The starting design was a 94-residue minibinder for which no position on the target could be predicted with confidence. That target was a eukaryotic sugar-phosphate isomerase of the RpiB/LacA/LacB family, or possibly one domain of it. All structures and outcomes here came from computational prediction rather than measurement, and real binding may differ.

Target sequence: MSSALAEPSGSKPPLLAAADPFGEALKDSLVAHLRQKGYTVDDSGTSAYYDAAAAVAKRVQADGSVRGLLFCGTGMGVGMIANKFSGVRAATCENVPAARCSRAINDANVLCLGGKVTSPADANDIADAWLAQEHAKVRYHR

Starting binder sequence: GKLKTVRMTDDELDAFAEKLADEFFGEEEEDVAVYLASEPYENDNGEEKTRYYILIQDGNGNVEELPDYKVEKDEDNDGDEDIYFVTYYDDDDD

Predicted complex (target, then binder):
Amino acid sequence: MSSALAEPSGSKPPLLAAADPFGEALKDSLVAHLRQKGYTVDDSGTSAYYDAAAAVAKRVQADGSVRGLLFCGTGMGVGMIANKFSGVRAATCENVPAARCSRAINDANVLCLGGKVTSPADANDIADAWLAQEHAKVRYHR
Amino acid sequence: GKLKTVRMTDDELDAFAEKLADEFFGEEEEDVAVYLASEPYENDNGEEKTRYYILIQDGNGNVEELPDYKVEKDEDNDGDEDIYFVTYYDDDDD
């Protein structure tokens, strides 16, 4: 694993957010929440889901310190597109356990949410857990 | 069975992780893994601490935390190896 994954304690990664129209309201709500928690969020706004996903994926691909936030109706379309970019590990998370595992096990660098399936309160809990969870260390594998 | 706390180096924790994999999945199940995870939390005094815990993954990719296995890292240790204290219920089956 690259040493870029060993961030200092208390560090908040820079965030980049983008949505399609079905995810826009959830994006706006979550960006406000994360800014209140002290994150720097670059909100790229709303576009077609292919364009939103590609724009975020390219930035994450180019800068390993950036984490992405993508939003569409269910989160699935933006995740599928983002994952076509090498080095991008996008995870669509509908609950806190999924968010934790996507970080701990899969080292996800993009979180995907669905404006039609996830409430603002749940999105806050999911994103908070996702951003707090460290990539876990493998002790044994066979 | 008794509750035990065992001091482990990195190598001993790896060996223990192998034993956990065998215990939970049997020796024949492939594509299993055991992880040491960590996350920050704030204790009752407002101090930032790190929680360590064990995750297991079966051959289908299902992941579970093992809450009956508590892990503490010796933060005062300045030796060459990390030291962990693992607390769990040892079923010394008769």

Each new design was made from the best one so far, called the working design, and compared with it.

The first replacement, Glu39→Tyr in the binder's second strand, was computed to be highly favorable. Where the glutamate version had no reliable placement, the tyrosine lay against the target's Arg100 and Gln133. An aromatic ring offers a broad face to such long side chains, which probably helped to settle the binder. This became the working design.

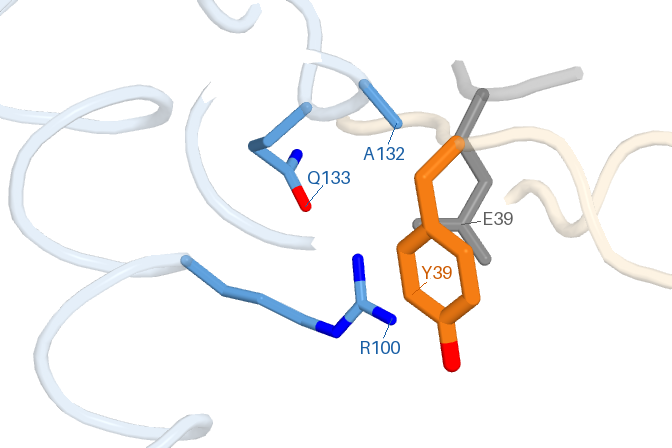
Glu39→Tyr with target Arg100, Ala132 and Gln133; in the close-ups, the old side chain is gray, the new one orange and the target's residues blue. The close-ups each come from a single predicted structure, whose polar contacts are dashed; the description keeps to bonds found in a majority of the models.

Glu18→Asp in the first helix, together with Pro40→Thr in the second strand, raised the predicted affinity. Residue 18 rested on the target's Tyr140 before and after. Pro40 had only leaned on the target's Ala132, whereas Thr40 formed a backbone-to-backbone hydrogen bond with it, plausibly using the amide hydrogen that proline lacks. This design alone could not apportion the credit, and both replacements were carried forward.

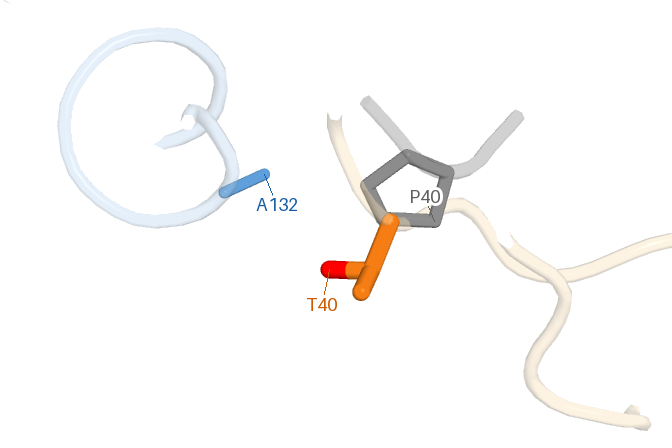
Pro40→Thr beside target Ala132.

A design combining Val32→Tyr and Ser38→Arg, both in the second strand, scored far below the working design. Tyr32 kept valine's contacts with the target's Arg142, adding a hydrogen bond to it and packing on Tyr140. Arg38 kept serine's backbone bonds to the target's Gln133 and Glu134 and gained a salt bridge with Glu134. However, binder residues Asp22 and Gly26 lost their hold on Arg142. The larger side chains may have disturbed the fit, though neither could be blamed individually.

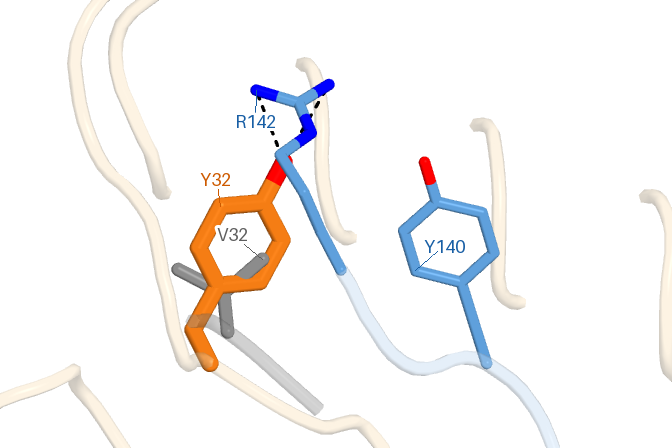
Val32→Tyr with target Tyr140 and Arg142.

Tyr39→Trp was inferior by the score. Tryptophan touched the same target residues that tyrosine did in the working design, Arg100, Ala132 and Gln133, so the contacts left the decline unexplained. The larger ring may simply have fitted less well.

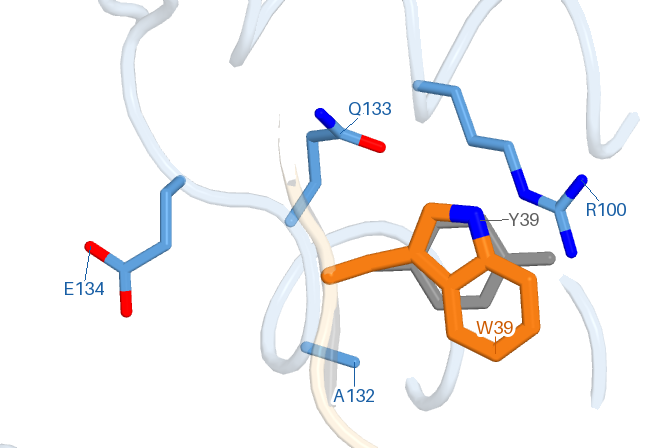
Tyr39→Trp among target Arg100, Ala132, Gln133 and Glu134.

Asp18→Glu, which restored the original residue, left the predicted affinity essentially unchanged. Either acid lay against the target's Tyr140. Because this reversal retained Thr40, it pointed to Pro40→Thr as the source of the earlier paired gain. The working design kept Asp18.

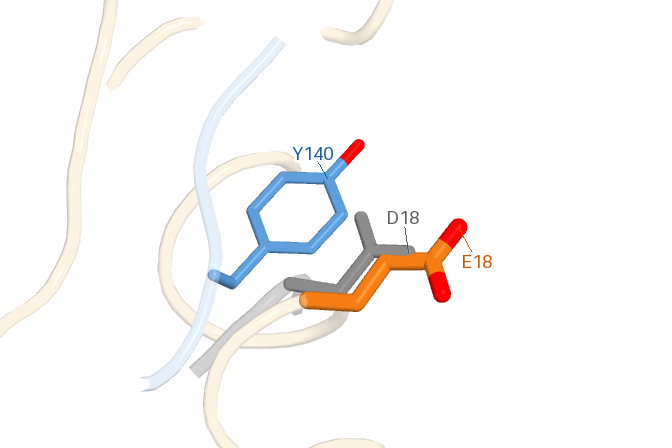
Asp18→Glu next to target Tyr140.

With Leu13→Lys in the first helix, predicted affinity was much lower. Leucine had packed against the target's Arg139; lysine did too, but brought a positive charge close to it. The binder's Asp10 lost its salt bridge to that arginine, and its Tyr35 and Tyr39 lost some packing, despite new contacts from the helix to the target's Tyr140. Charge repulsion was the likely cause.

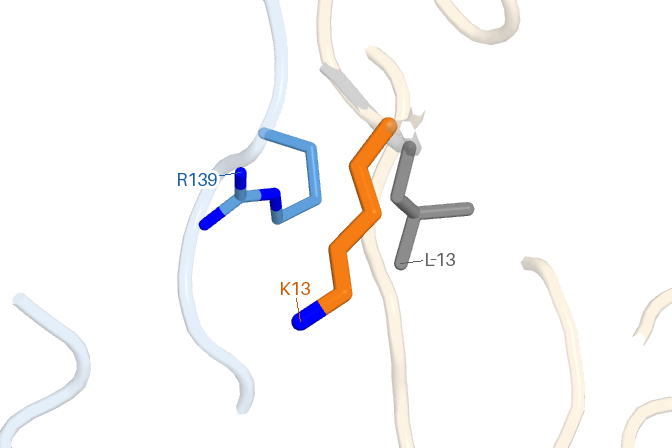
Leu13→Lys next to target Arg139.

Asp22→Arg, farther along that helix, scored about level with the working design. The aspartate's salt bridge to the target's Arg142 disappeared, and the new arginine found no lasting partner on the target. That bridge therefore seemed dispensable, perhaps because exposed ion pairs gain little over contact with water. Asp22 was retained.

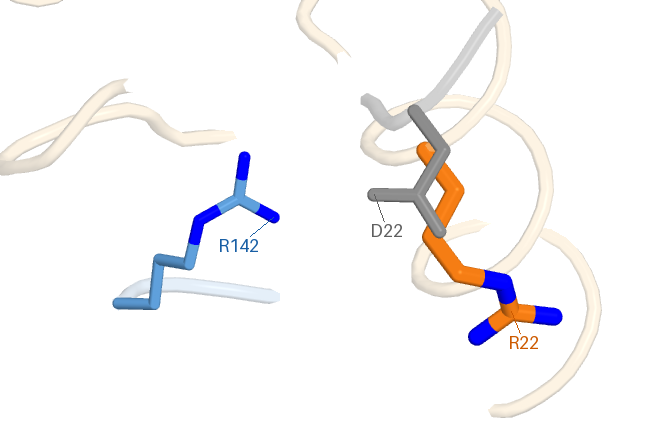
Asp22→Arg with target Arg142.

Leu13→Ala was computed to be roughly neutral and was not adopted. Alanine scarcely reached the target's Arg139, while the binder's Asp10 gained a salt bridge to the target's Lys137. Since most of leucine's packing could be spared, the trouble with lysine had probably come from what it introduced, a positive charge.

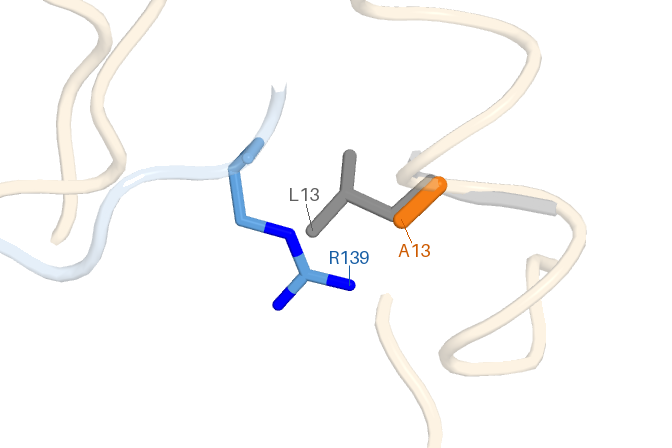
Leu13→Ala next to target Arg139.

The design bearing Ser38→Pro was markedly inferior by the score. Proline preserved the backbone bonds to the target's Gln133 and Glu134 and also packed on Glu134. Elsewhere, the binder's Thr40 gained a hydrogen bond to Glu134 and its Glu65 a salt bridge to the target's Arg100, while its Tyr53 lost a hydrogen bond to Gln133. These exchanges hardly accounted for so large a fall; proline's rigid ring may have strained the strand.

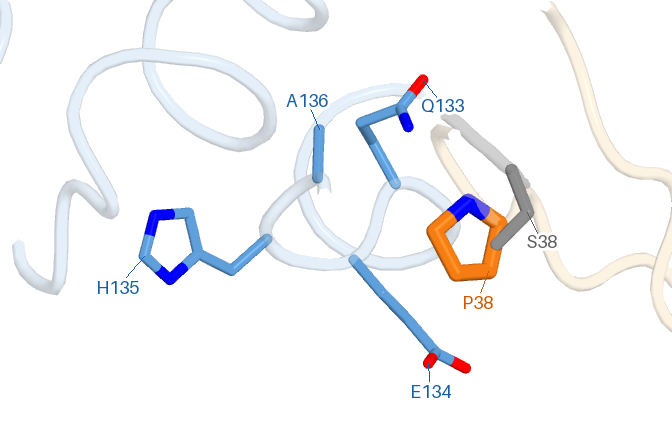
Ser38→Pro alongside target Gln133, Glu134, His135 and Ala136.

Val32→Arg lowered the predicted affinity. The arginine kept valine's backbone bond and packing with the target's Arg142 and reached Tyr140 with a hydrogen bond, but it placed like charges side by side. Binder residues Asp22, Gly26 and Glu29 all lost their interactions with Arg142. Tyr32 had accompanied similar losses, suggesting that bulk here, as well as charge, unsettled the cradle around that target residue.

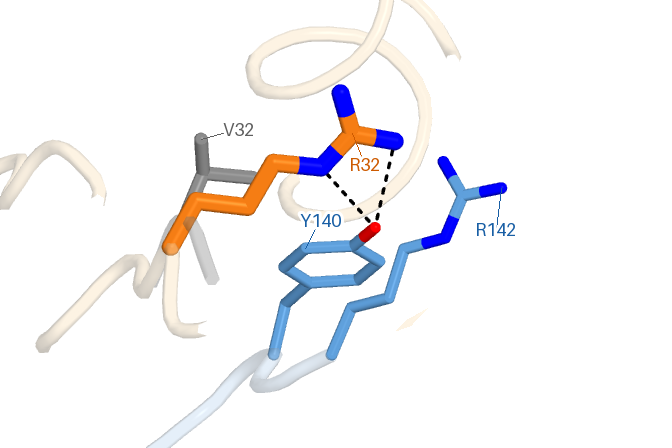
Val32→Arg with target Tyr140 and Arg142.

Glu27→Asp in a loop and Asp31→Glu in the second strand together made no appreciable difference to the score. Residue 27 only grazed the target's Arg142 in either form, and residue 31 bonded to it through the backbone, which a change in side-chain length could leave intact. Neither replacement was kept.

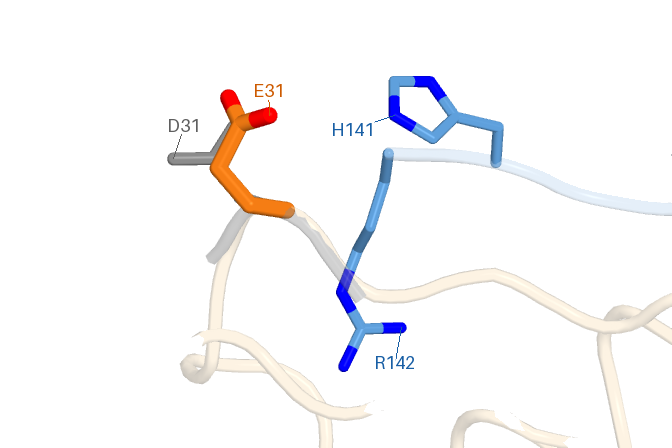
Asp31→Glu near target His141 and Arg142.

The pairing of Tyr39→Phe with Glu48→Arg, in the third strand, was computed to be unfavorable. Phenylalanine still lay on the target's Arg100 and Gln133 but no longer on Ala132. Glu48 had made no persistent target contact, whereas Arg48 hydrogen-bonded to the backbone of the target's Gly10 and approached its positively charged Lys12. The missing hydroxyl, the repulsion or both could have been responsible.

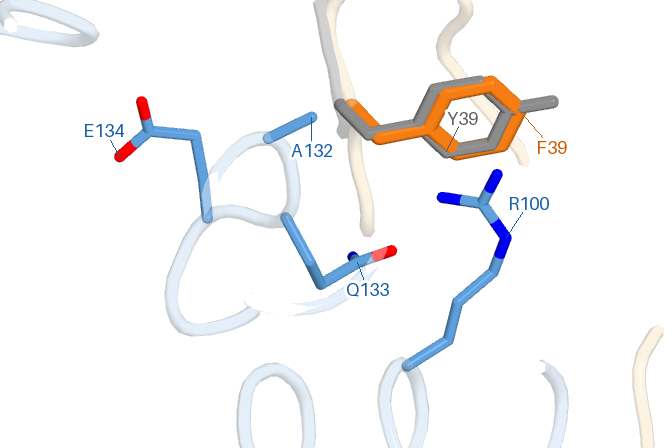
Tyr39→Phe among target Arg100, Ala132, Gln133 and Glu134.

Ala17→Phe in the first helix scored far below the working design. Both side chains packed on the target's Arg139. The binder's Val34 gained contact with the target's Tyr140, and its Tyr39 slipped off Ala132, changes too modest to explain the result. A reasonable inference was that the ring was too large for the space between helix and target.

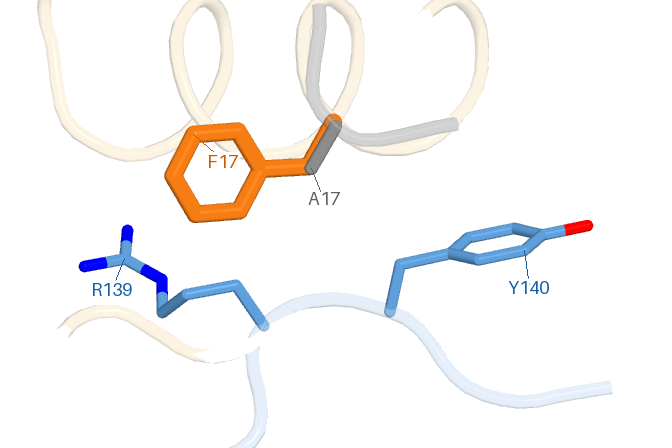
Ala17→Phe with target Arg139 and Tyr140.

For Asp18→Tyr, predicted affinity stayed about the same. The tyrosine rested on the target's Tyr140 as both acids had, with no evident benefit from bringing two rings together. The binder's Tyr39 again lost touch with the target's Ala132, suggesting that this contact mattered little on its own. Asp18 remained in place.

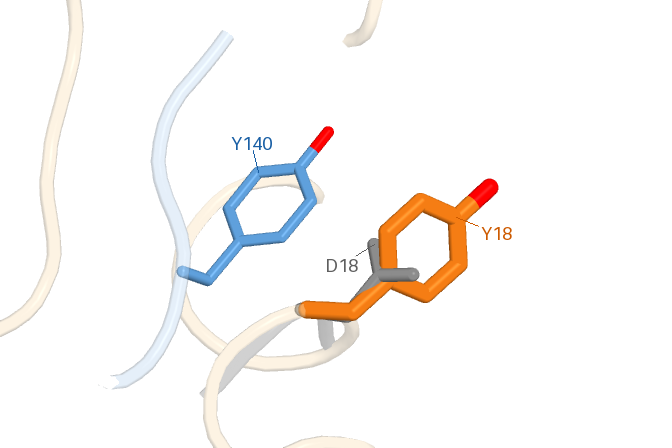
Asp18→Tyr next to target Tyr140.

Ala21→Arg in the first helix, made with Ala33→Val in the second strand, proved strongly unfavorable in the computation. Ala21 had sat against the target's Tyr140; arginine added a hydrogen bond there but carried its charge close to Arg142. Val33 packed on the target's Val138 and His141, where alanine had only brushed Tyr140 and His141. Meanwhile the binder's Asp22, Gly26 and Val32 lost polar interactions with Arg142, including Val32's backbone bond. Repulsion and crowding were both plausible, and the two replacements could not be judged separately.

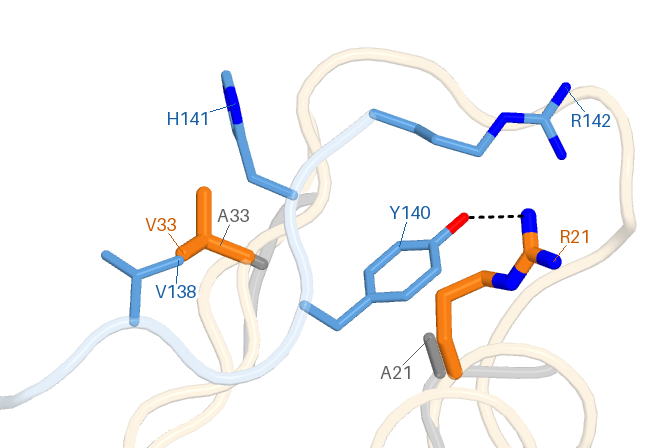
Ala21→Arg and Ala33→Val with target Val138, Tyr140, His141 and Arg142.

Ser38→Asn was neither superior nor inferior by the score, and serine was kept. Asparagine maintained the backbone bonds to the target's Gln133 and Glu134 and added packing on Glu134. The position appeared to work mainly through its main chain, with room for another modest polar residue.

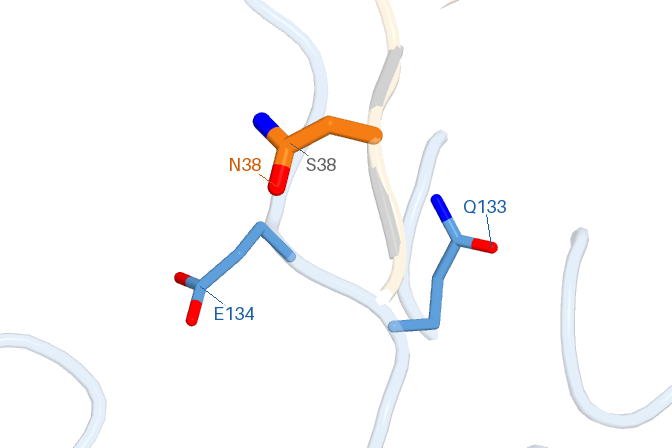
Ser38→Asn with target Gln133 and Glu134.

Tyr84→Gln, in the sixth strand, had little effect on predicted affinity. The tyrosine had only just reached the target's Arg139, and glutamine made no consistent target contact, so there was apparently little to lose. Tyr84 stayed.

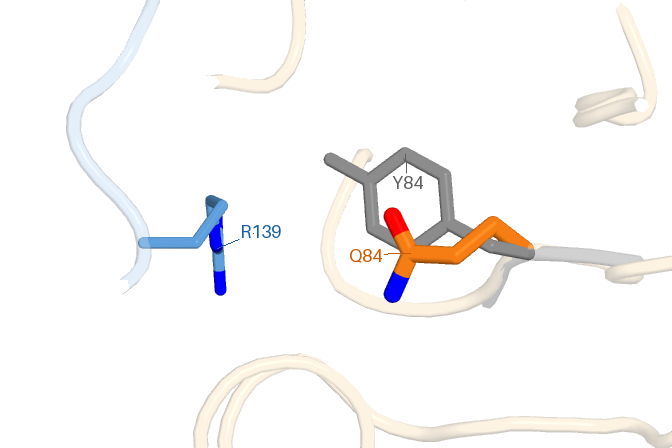
Tyr84→Gln with target Arg139.

Leu36→Glu, in the second strand, scored above the working design. Glutamate preserved leucine's backbone bond to the target's Lys137 and its packing on Arg139, and added a salt bridge to that arginine. The binder's Tyr84 now also packed on Arg139 and hydrogen-bonded to it. Glutamate probably suited the site because its methylene groups could lie along the arginine while its carboxylate met the charge. This became the working design.

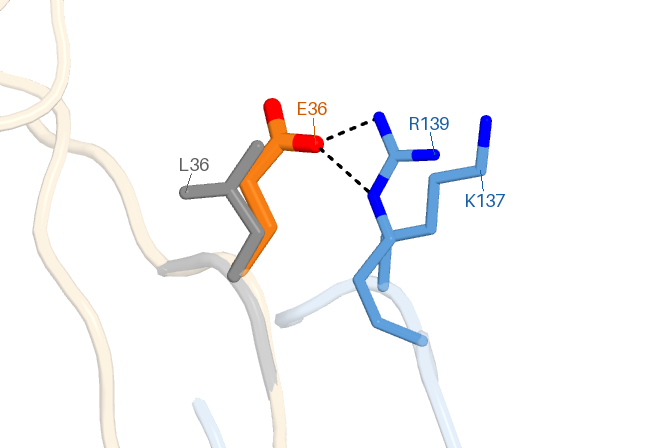
Leu36→Glu with target Lys137 and Arg139.

Ser38→Pro, now made in the presence of Glu36, gave a much lower predicted affinity. The backbone bonds to the target's Gln133 and Glu134 again survived. New contacts linked the binder's Tyr39, Thr40 and Glu48 to the target's Ala129, Glu134 and Lys12, respectively, while its Tyr84 stopped packing on Arg139. The lost contact differed between the two proline designs, which favored an explanation in backbone geometry, although the contacts did not establish one.

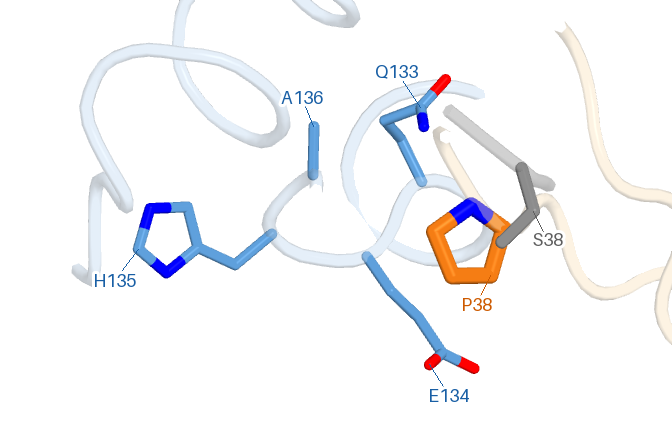
Ser38→Pro, in the Glu36 background, alongside target Gln133, Glu134, His135 and Ala136.

The best design overall carried Glu18→Asp, Leu36→Glu, Glu39→Tyr and Pro40→Thr. It scored far above the starting design, and its interface was predicted with confidence.

Final binder sequence: GKLKTVRMTDDELDAFADKLADEFFGEEEEDVAVYEASYTYENDNGEEKTRYYILIQDGNGNVEELPDYKVEKDEDNDGDEDIYFVTYYDDDDD

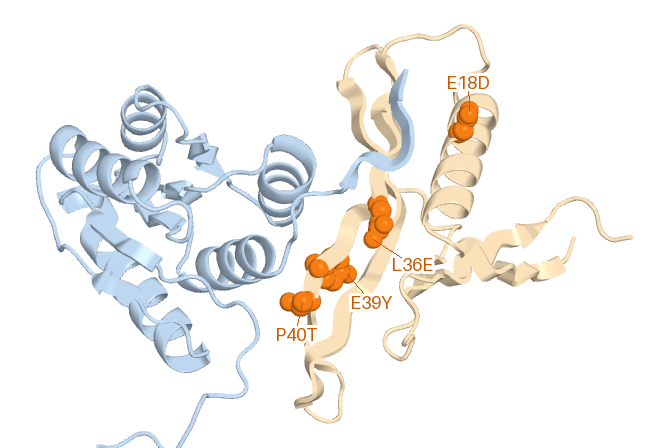
The whole final complex, with the target pale blue, the binder pale orange and the side chains that differ from the start shown as orange spheres.

Taken together, the predictions favored a binder that laid a strand along target residues 132 to 142, making backbone hydrogen bonds from binder positions 31, 32, 34, 36, 38 and 40. On that strand they favored tyrosine at 39 against the target's Arg100 and Gln133, threonine over proline at 40, serine or asparagine at 38, and compact valine at 32. The binder's Tyr35 and Val63 covered the target's Ile105, and its Tyr53 bonded to Gln133, but these positions were never varied.

The target's Arg139 was best served by acidic and uncharged neighbors: glutamate at binder position 36, supported by Asp10, Asp14 and Tyr84, with a small alanine at 17 and leucine or alanine at 13. The target's Arg142 was held largely by the backbone of binder residues 26, 29, 31 and 32, while positions 18 and 22 tolerated quite different side chains. The predictions argued against proline at 38, tryptophan at 39, bulk at 17 or 32, and positive charges placed close to either of those two arginines. Added contacts counted for little when the surrounding fit suffered.